# Designing a nanobody against a DUF433 domain-containing protein

The target is a bacterial DUF433 domain-containing protein.

Target sequence: MQFARITTNPQKMGGVPCIRSLRIPVTTVFGMFADGMRDQEILQALPDLEAEDIQEVLQYVATTLRVNSEAQGLKEVVQQTVKETMNNVLKKEKITFLNL

Starting nanobody, numbered sequentially along the chain: QVQLQESGGGLVQTGGSLRLSCKASGRTSDILAVAWSRQAPGKQREFVASIRWEDSSTYYSGSVKGRFTVSRDNAKETVYLQMNDLKPEDSAVYYCAAYLFASDDSSDGRGKYWGRGTQVTVSS

This is the structural model for those sequences.
């Protein structure tokens, strides 16, 4: 799946996925949702964002979680504790490739 | 990294006031915004209020608008939540979080950082 509004450059910004040419990480926006902010409140707090950016962040996170879940399903390690750990990472901390 | 420490919670009667503090330390120049959220037992976490770092613009949830005020002391790198006219439904653990820009020297990415929270209990 192609994400036109999400950029990843290993040589910039620590290589984290960011929104367009802004220095705003995907994880920053997703963390705002995890704190109970709605899309309208996020747009007010970060006015450089557009509604389409927020929708694409949600798609990007959902796709990343699905790909990681499918890889783990191939190794018989599909447990409720794994899903709970991924949910905790999304709520509290930055996402790393090794923790997905 | 940015670290946050909440303080100022306690027990207060309905109609009373409290002021919460959120002291930020570390690389605070990367902050986009600081927000307060709260969670009562058995409920989902909910947004309370936020302040944008660039221009100190503030935003409030409908349930607290007119009663709560968020503000910032740049010299102390501290964000305050002034809570007036408190009601029993305001009882919760209150958390502050920082939302950050990405930086070129970030080794672990950027996102929000949480403290342990501070308990606010409003008695009838």
């Amino acid at each position: 799946m192609q994400f036109a509004r999400i950029t990843t450059n290993p040589q910039k910004m620590g290589g984290v996925p960011c929104i367009r040419s802004l220095r705003i990480p995907v994880t920053t926006v997703f963390g705002m949702f995890a704190d109970g902010m709605r899309d309208q409140e996020i747009l007010q707090a970060l006015p450089d964002l557009e509604a389409e950016d927020i929708q694409e962040v949600l798609q990007y996170v959902a796709t990343t979680l699905r790909v990681n879940s499918e890889a783990q399903g191939l190794k018989e390690v599909v447990q409720q504790t794994v899903k709970e750990t991924m949910n905790n990472v999304l709520k509290k901390e930055k996402i790393t490739f090794l923790n997905l | 990294q940015v670290q946050l420490q909440e303080s100022g919670g306690g027990l207060v009667q309905t109609g009373g006031s409290l002021r919460l503090s959120c002291k930020a330390s570390g690389r605070t120049s990367d902050i986009l915004a600081v927000a307060w959220s709260r969670q009562a037992p058995g409920k989902q976490r909910e947004f309370v209020a936020s302040i944008r770092w660039e221009d100190s613009s503030t935003y409030y949830s409908g349930s607290v608008k007119g009663r709560f005020t968020v503000s910032r002391d740049n010299a102390k790198e501290t964000v305050y939540l002034q809570m007036n006219d408190l009601k029993p439904e305001d009882s919760a653990v209150y958390y502050c979080a920082a939302y950050l820009f990405a930086s070129d020297d970030s080794s672990d990415g950027r996102g929000k950082y949480w403290g342990r929270g501070t308990q606010v209990t409003v008695s009838s």

Every structure and binding outcome described here is a computational prediction, not a measurement.

## The CDR loops

Q: In the starting design, the first incumbent, Tyr59 packs against target Gln44 and Ala45 and hydrogen-bonds to the Gln44 backbone. Tyr99 rests on target Thr28 and Met32 and hydrogen-bonds to Asp35, while Phe101 lies against target Arg23 and Ile24. What does Tyr59Asp/Tyr99Gln/Phe101Ser do?

A: It brings a large predicted loss, and the incumbent stays. No reliable bound arrangement emerges. Removing three aromatic rings probably strips away too much packing surface, though this variant cannot apportion the blame.

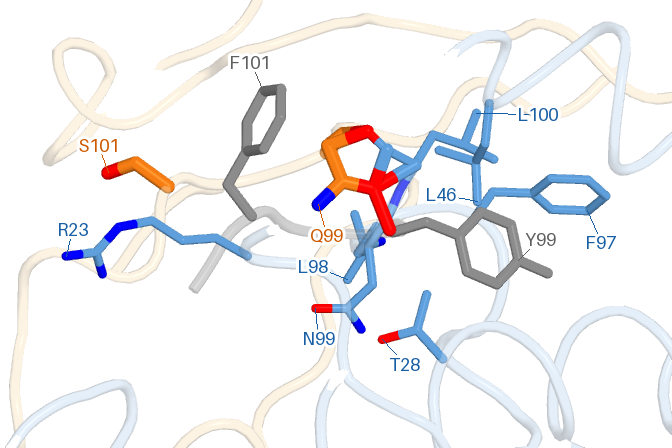
Tyr99Gln/Phe101Ser with target residues including Arg23, Thr28 and Leu46, showing old side chains in gray, new ones in orange and the target's residues in blue. Each close-up shows one of several predicted models, with close polar atoms joined by dashes; the discussion ignores those that don't recur across predictions.

Q: Arg52 in CDR2 packs against target Pro47. How does Arg52Tyr fare?

A: The prediction is essentially unchanged, so arginine stays. Tyrosine touches target Leu46 and Pro47 and hydrogen-bonds to Asp48. However, binder Glu54 now sits near that same aspartate, and repulsion may cancel the benefit.

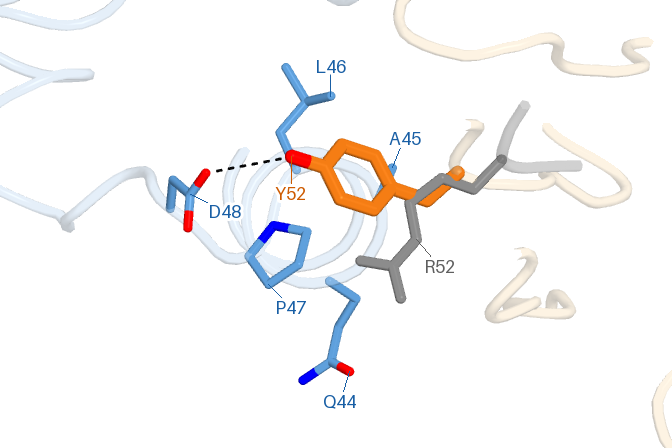
Arg52Tyr beside target Leu46, Pro47 and Asp48.

Q: What if the same arginine, lying on target Pro47, undergoes Arg52Asp?

A: This variant is predicted to bind more weakly and is dropped. Aspartate only grazes target Ala45, and binder Arg45 stops packing against target Asp35. The short side chain seems unable to reach the proline, and its charge may be unwelcome near target Asp48.

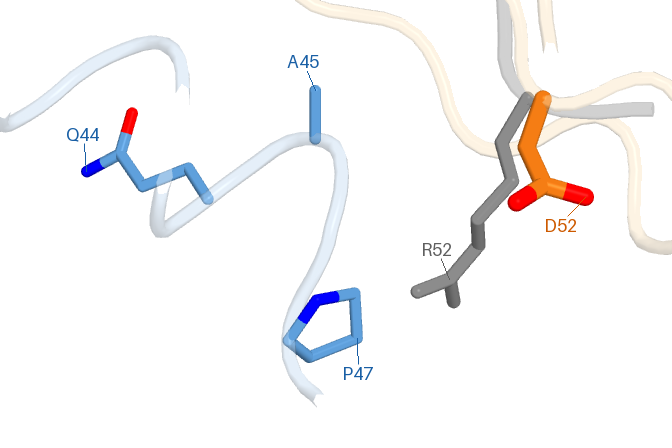
Arg52Asp with target Gln44, Ala45 and Pro47.

Q: Leu32 in CDR1 contacts target Ile24 and Leu46. In CDR3, Asp108 has no steady partner and Gly111 brushes target Thr27 and Thr28. What follows from Leu32Ile/Asp108Tyr/Gly111Ser?

A: The variant is level with the incumbent, which remains. Ile32 keeps only target Leu46, Tyr108 reaches target Val16 and Pro25, and Ser111 still skims the threonines. Binder Asp30 gains a salt bridge to target Arg23, and Tyr99 adds target Met37. These extra contacts bring no net advantage, for no evident reason.

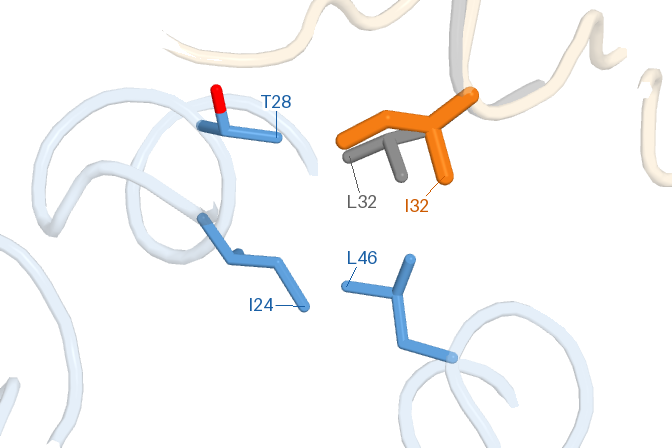
Leu32Ile with target Ile24, Thr28 and Leu46.

Q: Glu54 in CDR2 has no lasting contact with the target. What comes of Glu54Arg?

A: The modelled interface improves, and this variant becomes the incumbent. Arg54 forms a salt bridge with target Asp48, so exchanging a like charge for a complementary one is the probable cause. Binder Arg52 also gains a hydrogen bond to the target Gln44 backbone, while Trp114 ceases to pack on target Asp35.

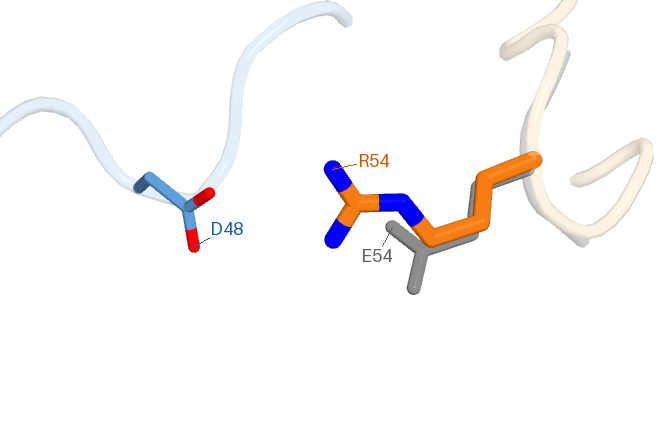
Glu54Arg and target Asp48, with the old binder overlaid on the new pose.

## CDR3 and CDR2 side chains

Q: Ser103 in CDR3 makes only glancing contact with target Met13. How does Ser103Glu compare?

A: There is no appreciable predicted change, and serine is retained. Glutamate makes the same faint contact, apparently finding no partner for its charge.

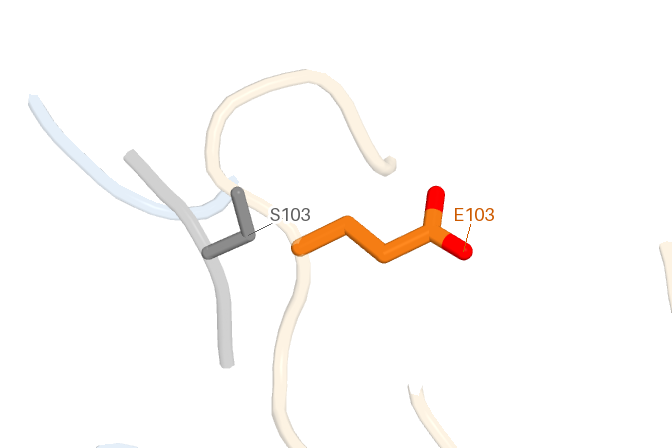
Ser103Glu, with no target residue near enough to be drawn.

Q: And Ser103Asp, a shorter acid in place of the serine skimming target Met13?

A: It ties with the incumbent and is not adopted. Aspartate brushes target Met13 and Arg23 without forming a salt bridge. A nearby opposite charge seems to offer little unless the side chains actually meet.

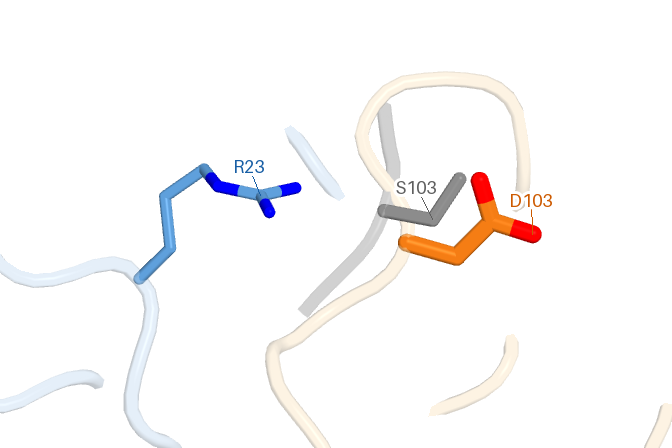
Ser103Asp near target Arg23.

Q: Tyr99 in CDR3 now packs against target Thr28, Met32 and Met37 and hydrogen-bonds to Asp35. What is the effect of Tyr99Ser?

A: The modelled interface deteriorates sharply, so tyrosine stays. The complex has no dependable pose. Serine keeps a hydroxyl but lacks the ring that presumably both covers the methionines and carries that hydroxyl out to the aspartate. This loss alone could account for the earlier triple replacement's result, although that one used glutamine.

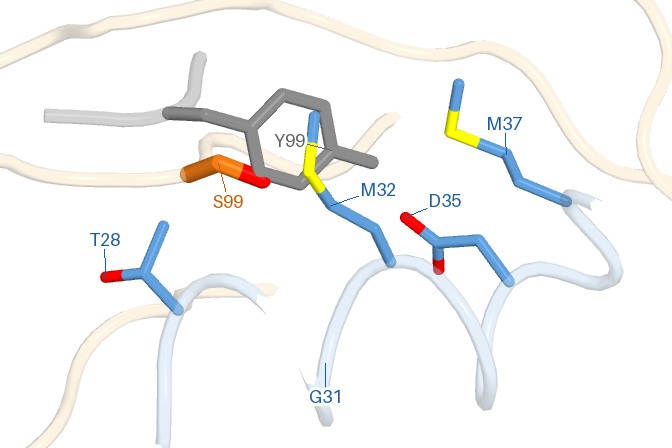
Tyr99Ser among target Thr28, Gly31, Met32, Asp35 and Met37.

Q: With Arg54 in place, binder Arg52 hydrogen-bonds to the target Gln44 backbone as well as touching Pro47. What does Arg52Tyr do in this setting?

A: It is inferior by the score, and arginine is kept. Tyrosine again contacts target Leu46 and Pro47 and hydrogen-bonds to Asp48, but the Gln44 bond is gone. A once neutral replacement probably costs something now because the arginine has more to give up.

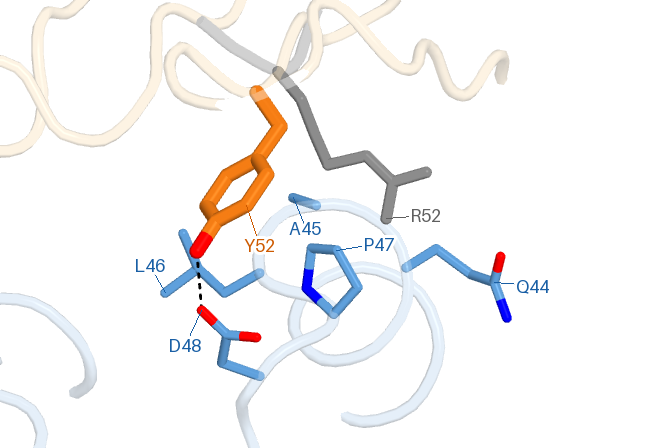
Arg52Tyr with target Gln44, Leu46, Pro47 and Asp48.

Q: Ala102 in CDR3 packs against target Met13 and Pro25, and its backbone hydrogen-bonds to that of target Arg23. What does Ala102Phe bring?

A: A predicted gain makes this the new incumbent. Phenylalanine keeps those contacts and adds a backbone hydrogen bond to Arg23; its ring likely covers the nonpolar patch more fully. Binder Asp104 gains a backbone hydrogen bond to target Arg23, Asp105 meets target Lys12, and Phe47 makes a backbone bond with target Asp35. Binder Phe101 loses its packing on Arg23.

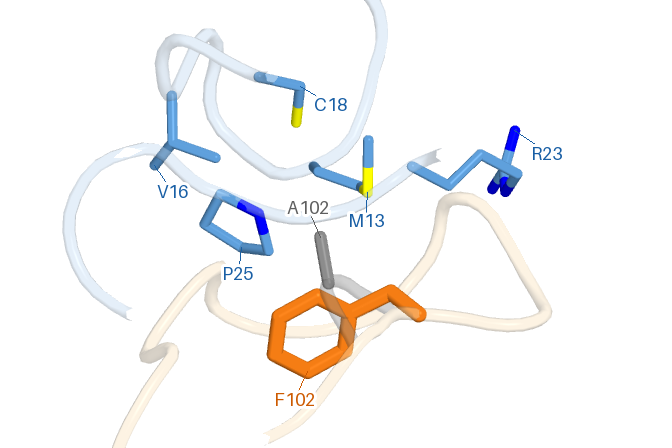
Ala102Phe with target Met13, Val16, Arg23 and Pro25.

Q: Phe102 covers target Met13 and Pro25, and both it and Asp104 make backbone hydrogen bonds to target Arg23. Lys112 lies on target Gly31 and forms a salt bridge with Asp35. How does Phe102Met/Asp104Trp/Lys112Ile fare?

A: Weaker binding is predicted, and the incumbent holds. Met102 preserves the phenylalanine's contacts. Trp104 trades the Arg23 bond for packing on target Lys12 and a backbone bond with Met13, while Ile112 touches target Thr28 and Gly31 but cannot pair with Asp35. The missing salt bridge is a plausible cause, though no replacement is isolated.

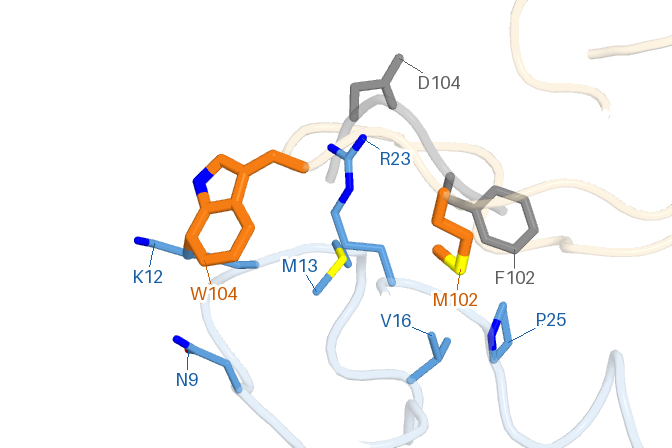
Phe102Met/Asp104Trp with target Lys12, Met13, Arg23 and Pro25.

## Contacts across the three loops

Q: Leu32 rests on target Ile24 and Leu46, Tyr59 on target Glu41 and Gln44, and Phe101 on target Ile24. What results from Leu32Ser/Tyr59Trp/Phe101Val?

A: The variant is predicted to bind more tightly, and all three replacements enter the incumbent. Trp59 keeps the tyrosine's packing and adds a hydrogen bond to Glu41. Val101 still reaches Ile24, while Ser32 only grazes target Ala45 and Leu46. Binder Ala33, Tyr99 and Phe102 gain packing on target Ala45, Thr28 and Arg23, respectively, although some CDR3 backbone bonds disappear. The new bond may help, as may closer seating allowed by smaller side chains, but the credit cannot be divided.

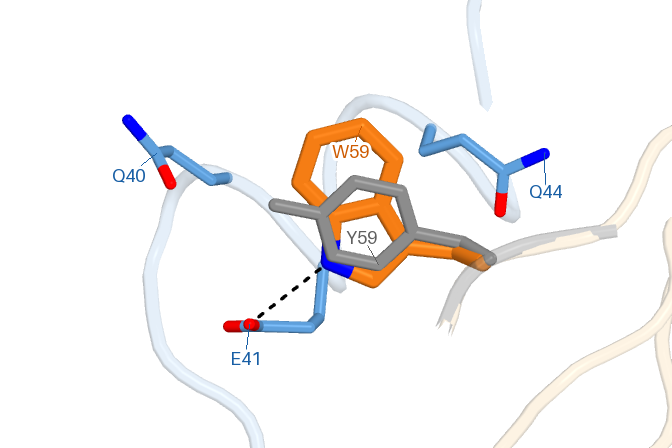
Tyr59Trp with target Gln40, Glu41 and Gln44, the old binder superimposed on the new pose.

Q: Ser103 now makes a backbone hydrogen bond to target Arg23. What happens with Ser103Ala?

A: The modelled interface is about as good as before, and serine remains. Alanine makes the same bond, which suggests that the hydroxyl is dispensable.

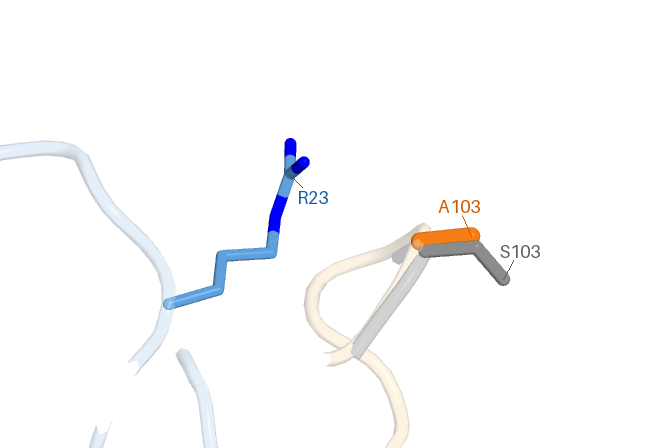
Ser103Ala beside target Arg23.

Q: What about Ser103Trp, at the same position bonded to target Arg23?

A: The predicted loss is large, and the variant is discarded. No trustworthy pose is found. Since alanine, aspartate and glutamate were each tolerated when tried, the bulky indole may simply not fit where the loop meets the target.

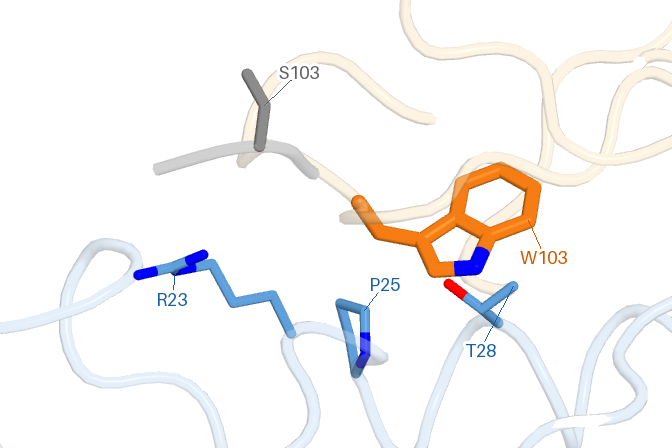
Ser103Trp with target Arg23, Pro25 and Thr28, the variant placed on the earlier design's pose.

Q: Asp105 in CDR3 packs against target Lys12 and Arg23, shares a backbone hydrogen bond with Met13 and forms a salt bridge with Arg23. How does Asp105Gln compare?

A: The modelled interface deteriorates, so aspartate stays. Glutamine retains the Lys12 and Met13 contacts but loses Arg23, pointing to the negative charge as the useful feature. Elsewhere, new backbone bonds to target Thr28 accompany lost packing by binder Ala33, Ser37 and Tyr99.

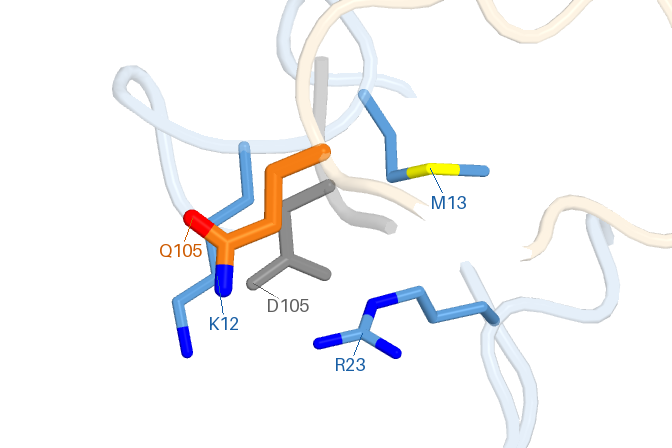
Asp105Gln with target Lys12, Met13 and Arg23.

Q: Ser32 in CDR1 lightly brushes target Ala45 and Leu46. What does Ser32Asn do?

A: The prediction hardly moves, leaving the incumbent in place. Asparagine touches the same pair just as lightly, so this position appears to contribute little directly.

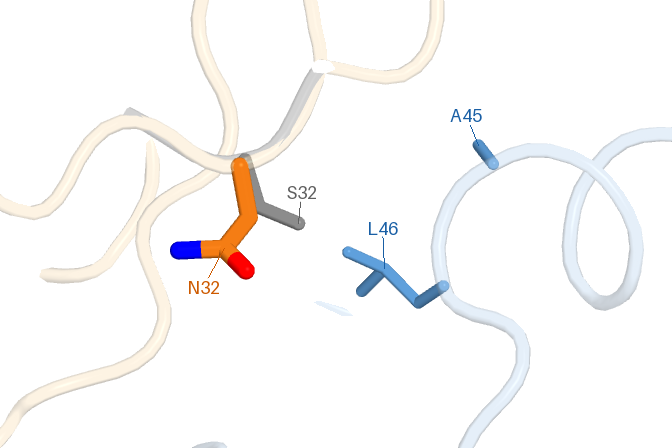
Ser32Asn near target Ala45 and Leu46.

Q: Gly111 in CDR3 skims target Thr28. What is the result of Gly111Val?

A: It is inferior by the score, and glycine is kept. Valine finds no steady contact, and neighbouring binder Lys112 loses its hold on target Gly31 and Asp35. New bonds from binder Ser32 to target Ala45 and from Arg54 to target Asp48 do not compensate. Serine was tolerated here within a triple replacement, so valine's branched bulk may be what displaces the loop.

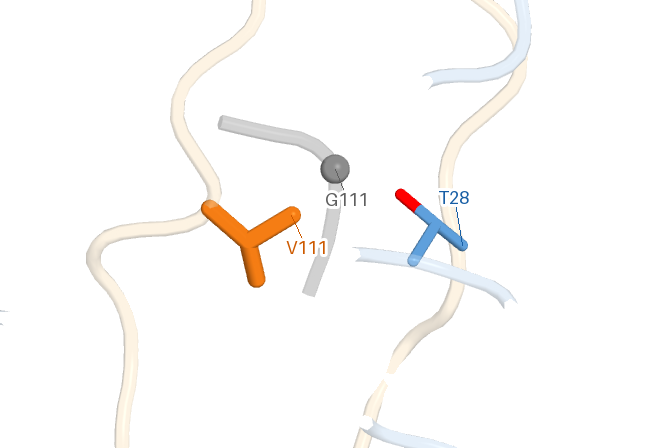
Gly111Val and target Thr28, with the old binder overlaid on the new pose.

## What the target wants

The best design carries Leu32Ser/Glu54Arg/Tyr59Trp/Phe101Val/Ala102Phe. It has a confidently modelled interface and a large predicted gain over the start.

Its sequence: QVQLQESGGGLVQTGGSLRLSCKASGRTSDISAVAWSRQAPGKQREFVASIRWRDSSTWYSGSVKGRFTVSRDNAKETVYLQMNDLKPEDSAVYYCAAYLVFSDDSSDGRGKYWGRGTQVTVSS

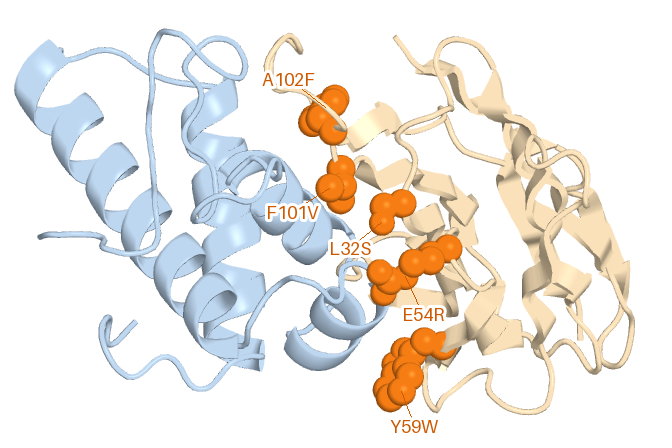
The whole final complex, with the target pale blue, the binder pale orange and side chains that differ from the start as orange spheres.

The predictions favor aromatic side chains on the target's nonpolar patches. Binder Tyr99 covers target Thr28, Met32 and Met37 while hydrogen-bonding to Asp35, and Phe102 covers target Met13 and Pro25. Trp59 against target Glu41 and Gln44, and Val101 against target Ile24, also suit the interface, though they were introduced only together with Ser32.

They also favor complementary charges: binder Asp105 against target Arg23, and binder Lys112 and the untested framework Arg45 against target Asp35. Position 52 does best with arginine, which reaches target Pro47 and the Gln44 backbone. Arginine is preferred to glutamate at 54, although its salt bridge to target Asp48 is not a steady feature of the final model.

Binder positions 32 and 103 accept several modest side chains. The predictions argue against shrinking Tyr99, placing an acid at 52, neutralizing Asp105, or crowding CDR3 with tryptophan at 103 or valine at 111.